The target is CspA, a bacterial cold shock-like protein from a family that binds single-stranded nucleic acids. The binding site is a sheet of β-strands with exposed aromatic side chains, bordered by loops carrying lysines and aspartates.

Target sequence: MAQGTVKWFNDAKGFGFIEPEGGGDDVFAHFSAVQMEGFRTLKQGGRVSYELVQGPKGSLAQNIRPVGDGSGAETAAAESTTAAG

Starting binder, a 93-residue miniprotein: SNIENMSKEELLELLVDMFHAFVDAIGKTTSPKEKREFEEKKEDVFGLLMEIGKSEGPNLRRARRMVKRTHREVLRIARKHLKYFKDYLPALQ

All structures and outcomes here are computed predictions, and none comes from a laboratory measurement.

Two binder helices form the starting interface. On helix 1, Leu12 and Val16 meet target Phe15, Val16 also meets Phe28, and Glu13 lies against Lys13. On helix 2, Phe46 covers target Lys57 through Leu60, Leu49 touches Phe28, and Met50 touches Gly58. Each design is built from, and compared with, the best so far, called the parent.

## Design 1: K54Q

Set against the parent, K54Q is predicted to bind better. Lys54, on binder helix 2, has no lasting contact with the target, whereas glutamine rests against target Asp25 and Asp26. Lysine might seem the natural partner for this acidic loop, but the shorter, neutral amide apparently settles there more readily. The substitution is kept.

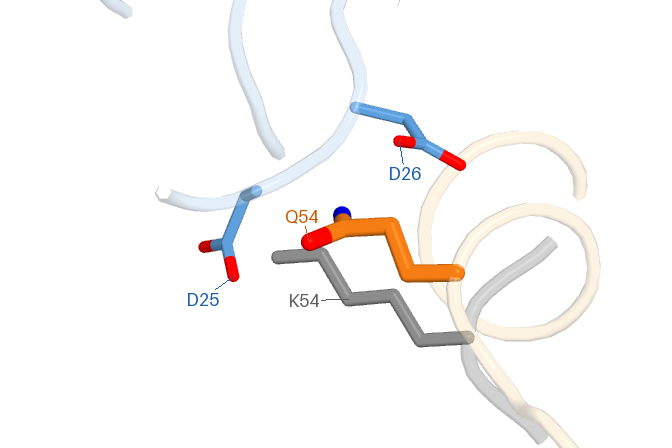
K54Q beside target Asp25 and Asp26, with the old binder overlaid on the new pose; the old side chain is gray, the new one orange and target residues blue. Each close-up shows one of several predicted models, with close polar atoms joined by dashes; a bond that most other predictions lack is treated as absent in the text.

## Design 2: H20N

Given H20N, binding is expected to improve. On helix 1, His20 lies against target His30 and Phe31. Asparagine exchanges that packing for a hydrogen bond to His30, suggesting that a smaller side chain suits this spot better than a ring. Asn20 passes into the parent.

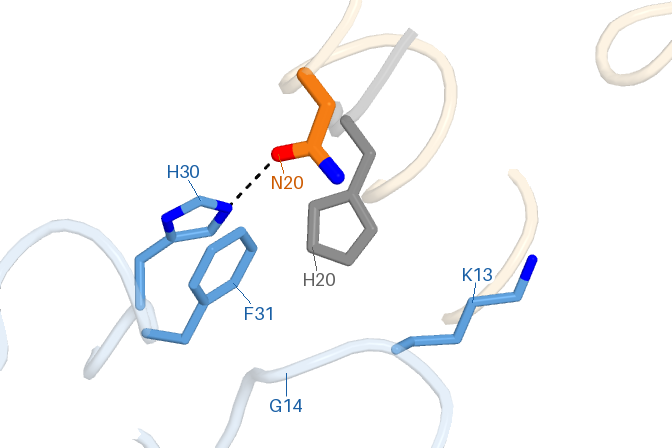
H20N with target Lys13, Gly14, His30 and Phe31.

## Design 3: V16Y

The V16Y variant's modelled engagement with the target weakens. Val16, on helix 1, contacts target Phe15 in this parent. Tyrosine reaches Lys13, Phe15, Phe28 and His30, and hydrogen bonds to His30 and the Lys13 backbone. These added contacts do not explain the loss, although a large ring may be awkward to accommodate between helix and sheet. Valine stays.

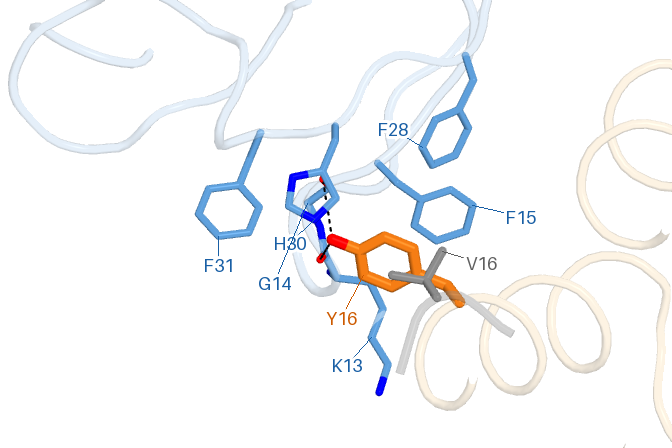
V16Y among target Lys13, Gly14, Phe15, Phe28, His30 and Phe31.

## Design 4: E9M/N20V

Introduced into the parent, E9M/N20V produces a predicted gain in binding. On helix 1, Glu9 only grazes target Asn10, while methionine lies against both Trp8 and Asn10, offering a flexible, nonpolar partner for the exposed indole. Val20 gives up the hydrogen bond to target His30 and just brushes that ring. Binder Phe46 and Met50 also lose contact with target Leu60 and Phe28, respectively. The new packing may outweigh these losses, but neither substitution is tested alone. Both are carried forward.

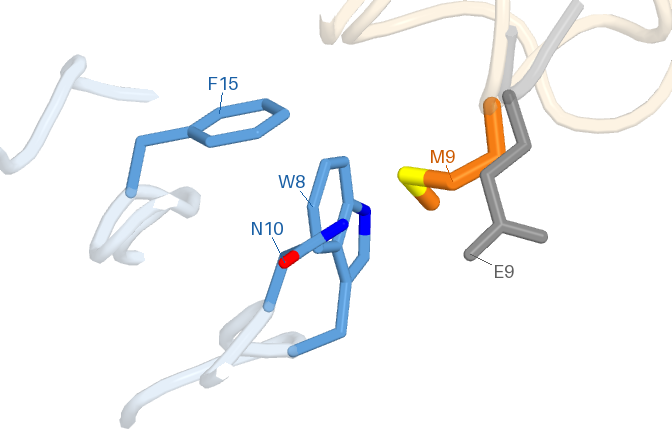
E9M with target Trp8, Asn10 and Phe15.

## Design 5: Q54R

With Q54R, computed binding suffers. Binder Gln54 now contacts target Phe17 and Asp26 and forms a hydrogen bond to the Asp26 backbone. Arginine finds no stable partner in this design, so positive charge near the acidic loop seems insufficient by itself to replace those interactions. The parent keeps glutamine.

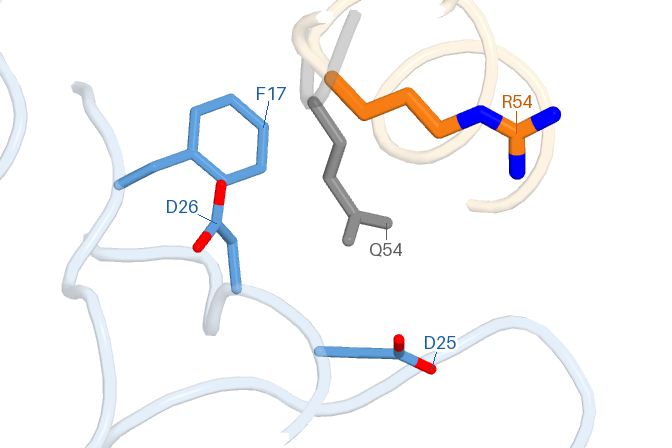
Q54R near target Phe17, Asp25 and Asp26.

## Design 6: G53L

Compared with the parent, the binder carrying G53L shows a large loss of predicted affinity. Gly53, on helix 2, lightly touches target Trp8 and Phe17. Leucine packs against Phe17, but binder Met9, Leu12 and Gln54 lose their contacts with target Asn10, Trp8 and Phe17, respectively. Glycine probably permits a close approach that a bulky side chain obstructs, and it is retained.

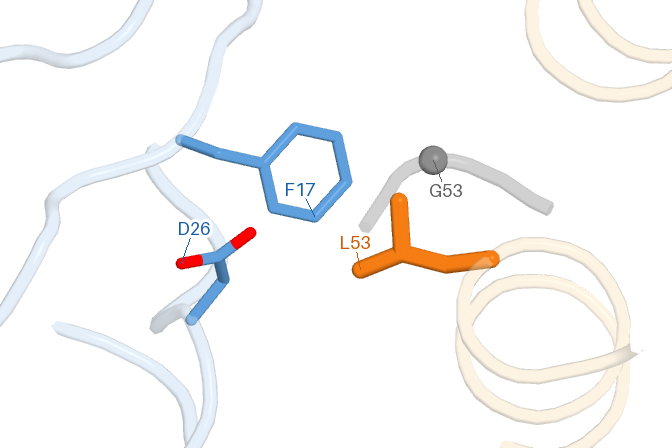
G53L beside target Phe17 and Asp26.

## Design 7: L12S/Q54E

For L12S/Q54E versus the parent, the prediction is far worse. The variant cannot be placed reliably on the target, so only the old contacts can be read. Binder Leu12 covers target Trp8 and Phe15, a role for which small, polar serine is poorly suited. Glutamate in place of Gln54 would bring negative charge toward target Asp26. Either change could be responsible, and neither is kept.

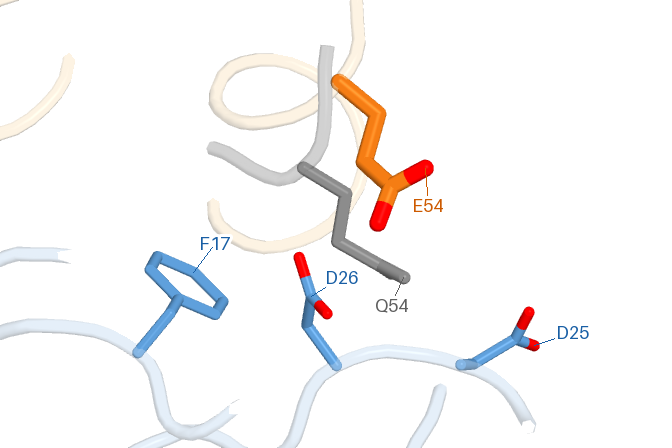
Q54E near target Phe17, Asp25 and Asp26, with the variant superimposed on the parent's pose.

## Design 8: D17L

Given D17L, expected binding is essentially unaltered. Asp17, on helix 1, forms a salt bridge with target Lys13, while leucine makes no persistent contact. Binder Met9 gains a contact with target Phe15. That may compensate, or the bridge may be worth little, as is common for charge pairs exposed to water. Asp17 remains.

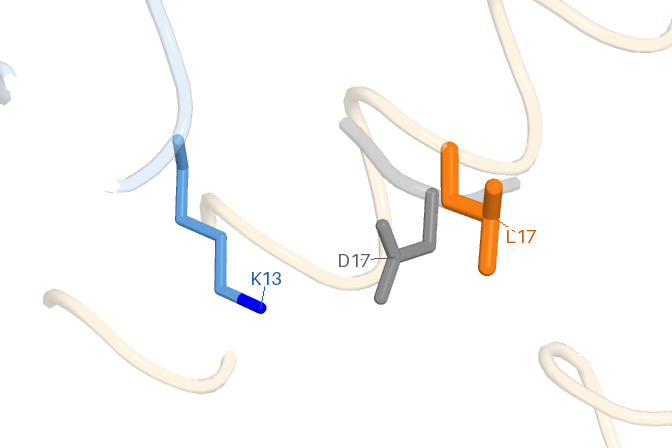
D17L beside target Lys13.

## Design 9: E13T

The E13T variant's engagement is predicted to hold steady. On helix 1, Glu13 hydrogen bonds to target Asn10 and lies against Lys13 and Phe15; the shorter threonine keeps only Lys13. Other contacts shift in both directions: binder Asp17 loses its salt bridge, for example, while Met9 moves from target Asn10 to Phe15 and Met50 from Gly58 to Phe28. Such rearrangement may absorb the loss. The parent is unchanged.

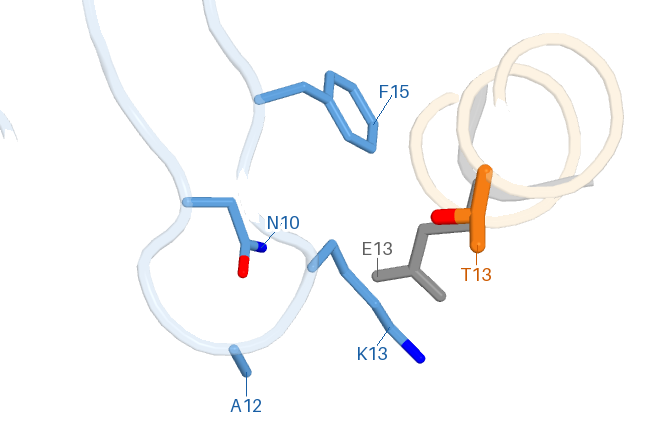
E13T with target Asn10, Ala12, Lys13 and Phe15.

## Design 10: F19W/E43Y

Placed in the parent, F19W/E43Y yields a gain in modelled binding. On helix 1, Phe19 contacts only target Phe28, whereas the broader tryptophan spans Phe28, His30 and Leu60. On helix 2, Glu43 skims target Pro56 and Lys57, and tyrosine settles against both, although binder Asp44 loses its salt bridge to Lys57. Each new ring plausibly buries more nonpolar surface, but this comparison cannot divide the credit. Both enter the parent.

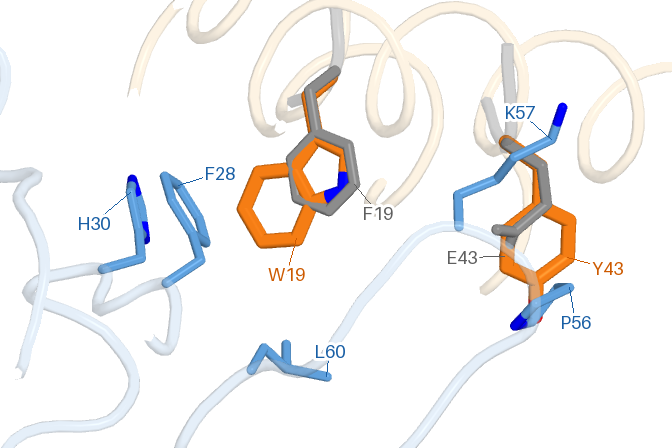
F19W/E43Y with target Phe28, His30, Pro56, Lys57 and Leu60.

## Design 11: V16W/Q54Y

With V16W/Q54Y, predicted binding suffers severely, and no dependable arrangement of the complex emerges. In the parent, Val16 fits against target Phe15 and Phe28, and Gln54 hydrogen bonds to the target Asp26 backbone. Tryptophan may crowd the sheet, in keeping with V16Y, while tyrosine may fail to reproduce the amide's bond. Their effects cannot be separated, and both are dropped.

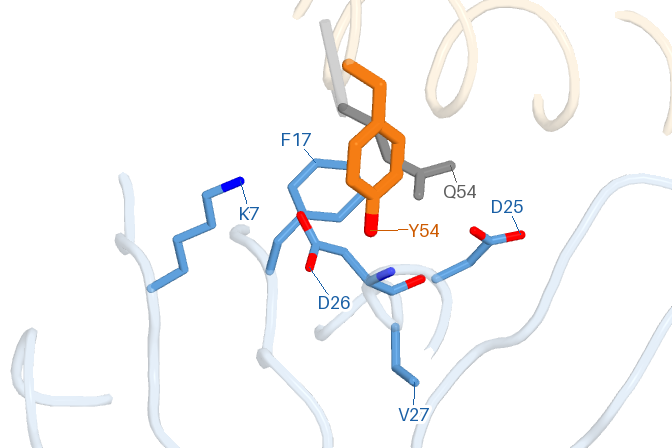
Q54Y near target Lys7, Phe17, Asp25, Asp26 and Val27, with the variant superimposed on the parent's pose.

## Design 12: Q54R

Relative to the current parent, the binder carrying Q54R shows about the same computed affinity. Arginine loses glutamine's backbone hydrogen bond, but this time it lies against target Phe17, Asp25 and Asp26 and forms a salt bridge with Asp25. The contrast with design 5, which lacks Trp19 and Tyr43, suggests that arginine matches glutamine only when the surrounding interface lets it engage the loop. Gln54 stays.

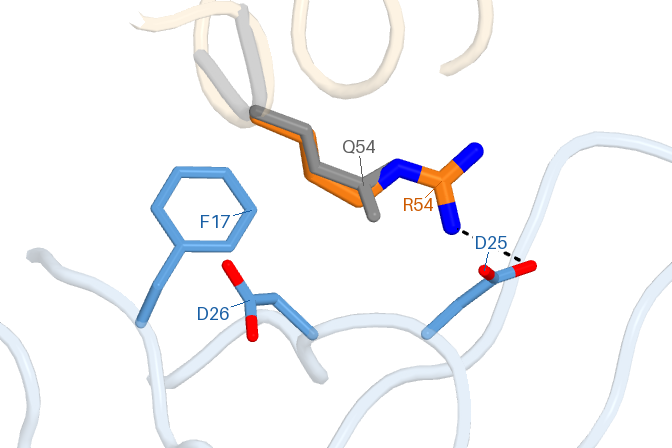
Q54R with target Phe17, Asp25 and Asp26.

## Design 13: K28V

Set against the parent, K28V is predicted to be equivalent. Binder position 28 lies on helix 1 beyond the contacting stretch, and neither lysine nor valine engages the target, which probably explains why removing the charge matters little. The substitution is not adopted.

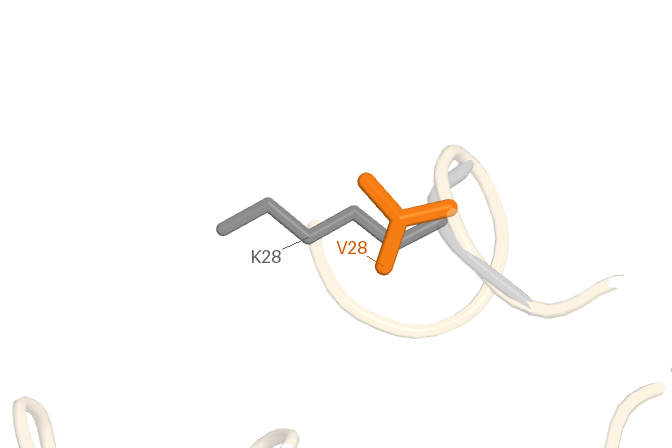
K28V, with no target residue close enough to draw.

## Design 14: T30K/G57N

Given T30K/G57N, binding is expected to stay much the same. Both positions lie in binder loops, without lasting target contact before or after. Binder Asp17 loses its packing against target Lys13, with no evident net cost. Neither substitution is carried forward.

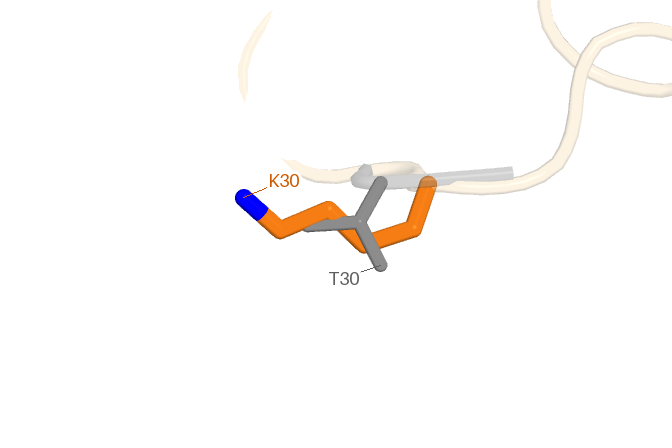
T30K, with no target residue near enough to show.

## Design 15: V16L/F46L

The V16L/F46L variant's predicted engagement falls sharply. Binder Leu16 keeps target Phe15 but trades Phe28 for His30, while Leu46 keeps target Phe28 and Gly58 but loses Lys57. Along helix 1, Met9 and Glu13 both lose target Asn10, and Glu13 also leaves Phe15. Although both changes preserve hydrophobicity, extra length at 16 and a missing ring at 46 may alter how the helices sit. Neither can be blamed alone, and the parent stands.

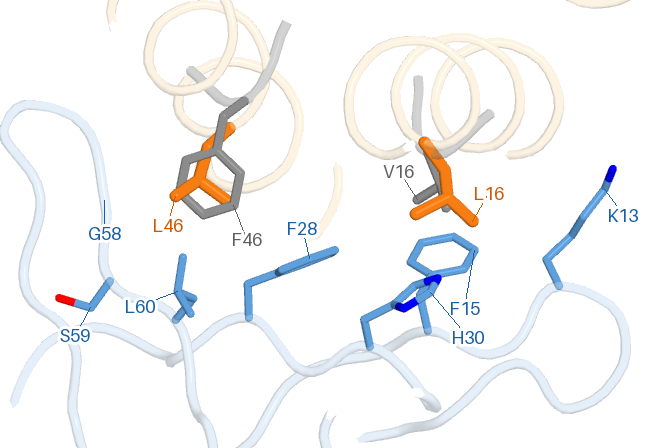
V16L/F46L among target Lys13, Phe15, Phe28, His30, Gly58, Ser59 and Leu60.

## Design 16: M9Y/Y43V

Introduced into the parent, M9Y/Y43V produces a loss in computed binding. Binder Tyr9 retains methionine's contact with target Trp8 but not Asn10, and Val43 retains tyrosine's contact with target Lys57 but not Pro56. A rigid ring may follow the surface less well than methionine, and valine has a shorter reach than tyrosine. Both substitutions are set aside.

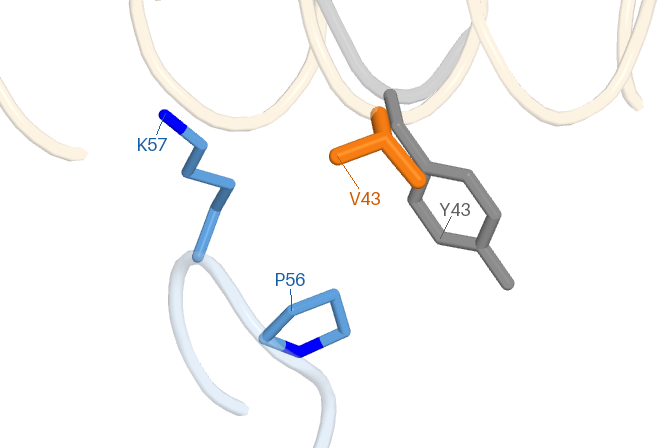
Y43V beside target Pro56 and Lys57.

## Design 17: D17Y

With D17Y, modelled binding is largely unaffected. Tyrosine gives up the aspartate's packing and salt bridge with target Lys13 and finds no replacement, while binder Met9 again picks up target Phe15. Together with D17L, this suggests that the bridge is dispensable. The parent retains Asp17.

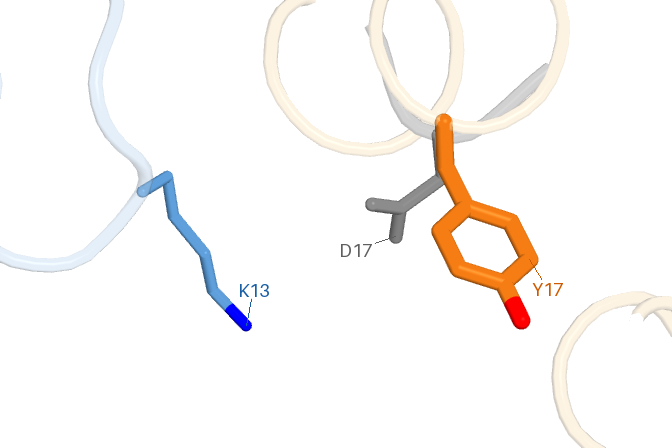
D17Y beside target Lys13.

## Design 18: Y43D

Compared with the parent, the binder carrying Y43D shows no appreciable change in predicted affinity. Aspartate scarcely reaches target Pro56 and Lys57, which tyrosine covers, but binder Asp44 regains its salt bridge to Lys57. The two ways of meeting this loop may be interchangeable. The result also hints that Trp19 matters more in design 10, although F19W is never tested alone. Tyr43 stays.

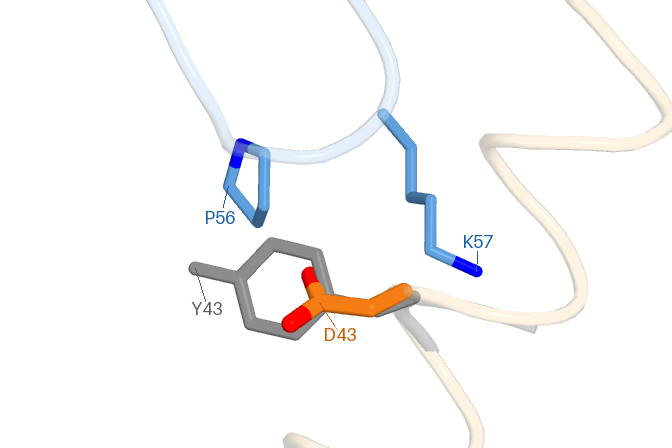
Y43D beside target Pro56 and Lys57.

## What the target favors

The best design overall is design 10, which differs from the start by E9M/F19W/H20V/E43Y/K54Q. It is predicted to bind far better than the starting binder, and its interface is modelled with confidence.

Final sequence: SNIENMSKMELLELLVDMWVAFVDAIGKTTSPKEKREFEEKKYDVFGLLMEIGQSEGPNLRRARRMVKRTHREVLRIARKHLKYFKDYLPALQ

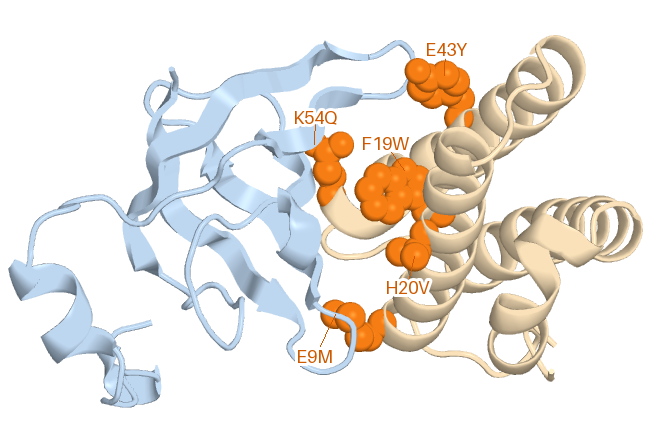
The whole final complex, with the target pale blue, the binder pale orange and side chains that differ from the start as orange spheres.

The predictions favor a closely fitted nonpolar surface over the target's aromatic sheet. On binder helix 1, this means flexible Met9 against target Trp8 and Asn10, Leu12 across Trp8 and Phe15, compact Val16 against Phe15 and Phe28, and broad Trp19 over Phe28, His30 and Leu60. A modest side chain at binder position 20 suits target His30. On helix 2, Phe46, Leu49 and Met50 gather around target Phe28, Gly53 leaves room near Phe17, and Gln54 offers a neutral amide to the Asp26 backbone.

Binder positions 13, 17 and 43, which face the target's loops, tolerate the single substitutions tried, as do the noncontacting positions 28, 30 and 57 in their respective designs. Salt bridges to those loops appear optional. The predictions argue against added bulk at binder positions 16 and 53. Less certainly, because the evidence comes from paired substitutions, they also argue against a small polar residue at 12, loss of the ring at 46, a ring at 9, and an acidic or aromatic side chain at 54.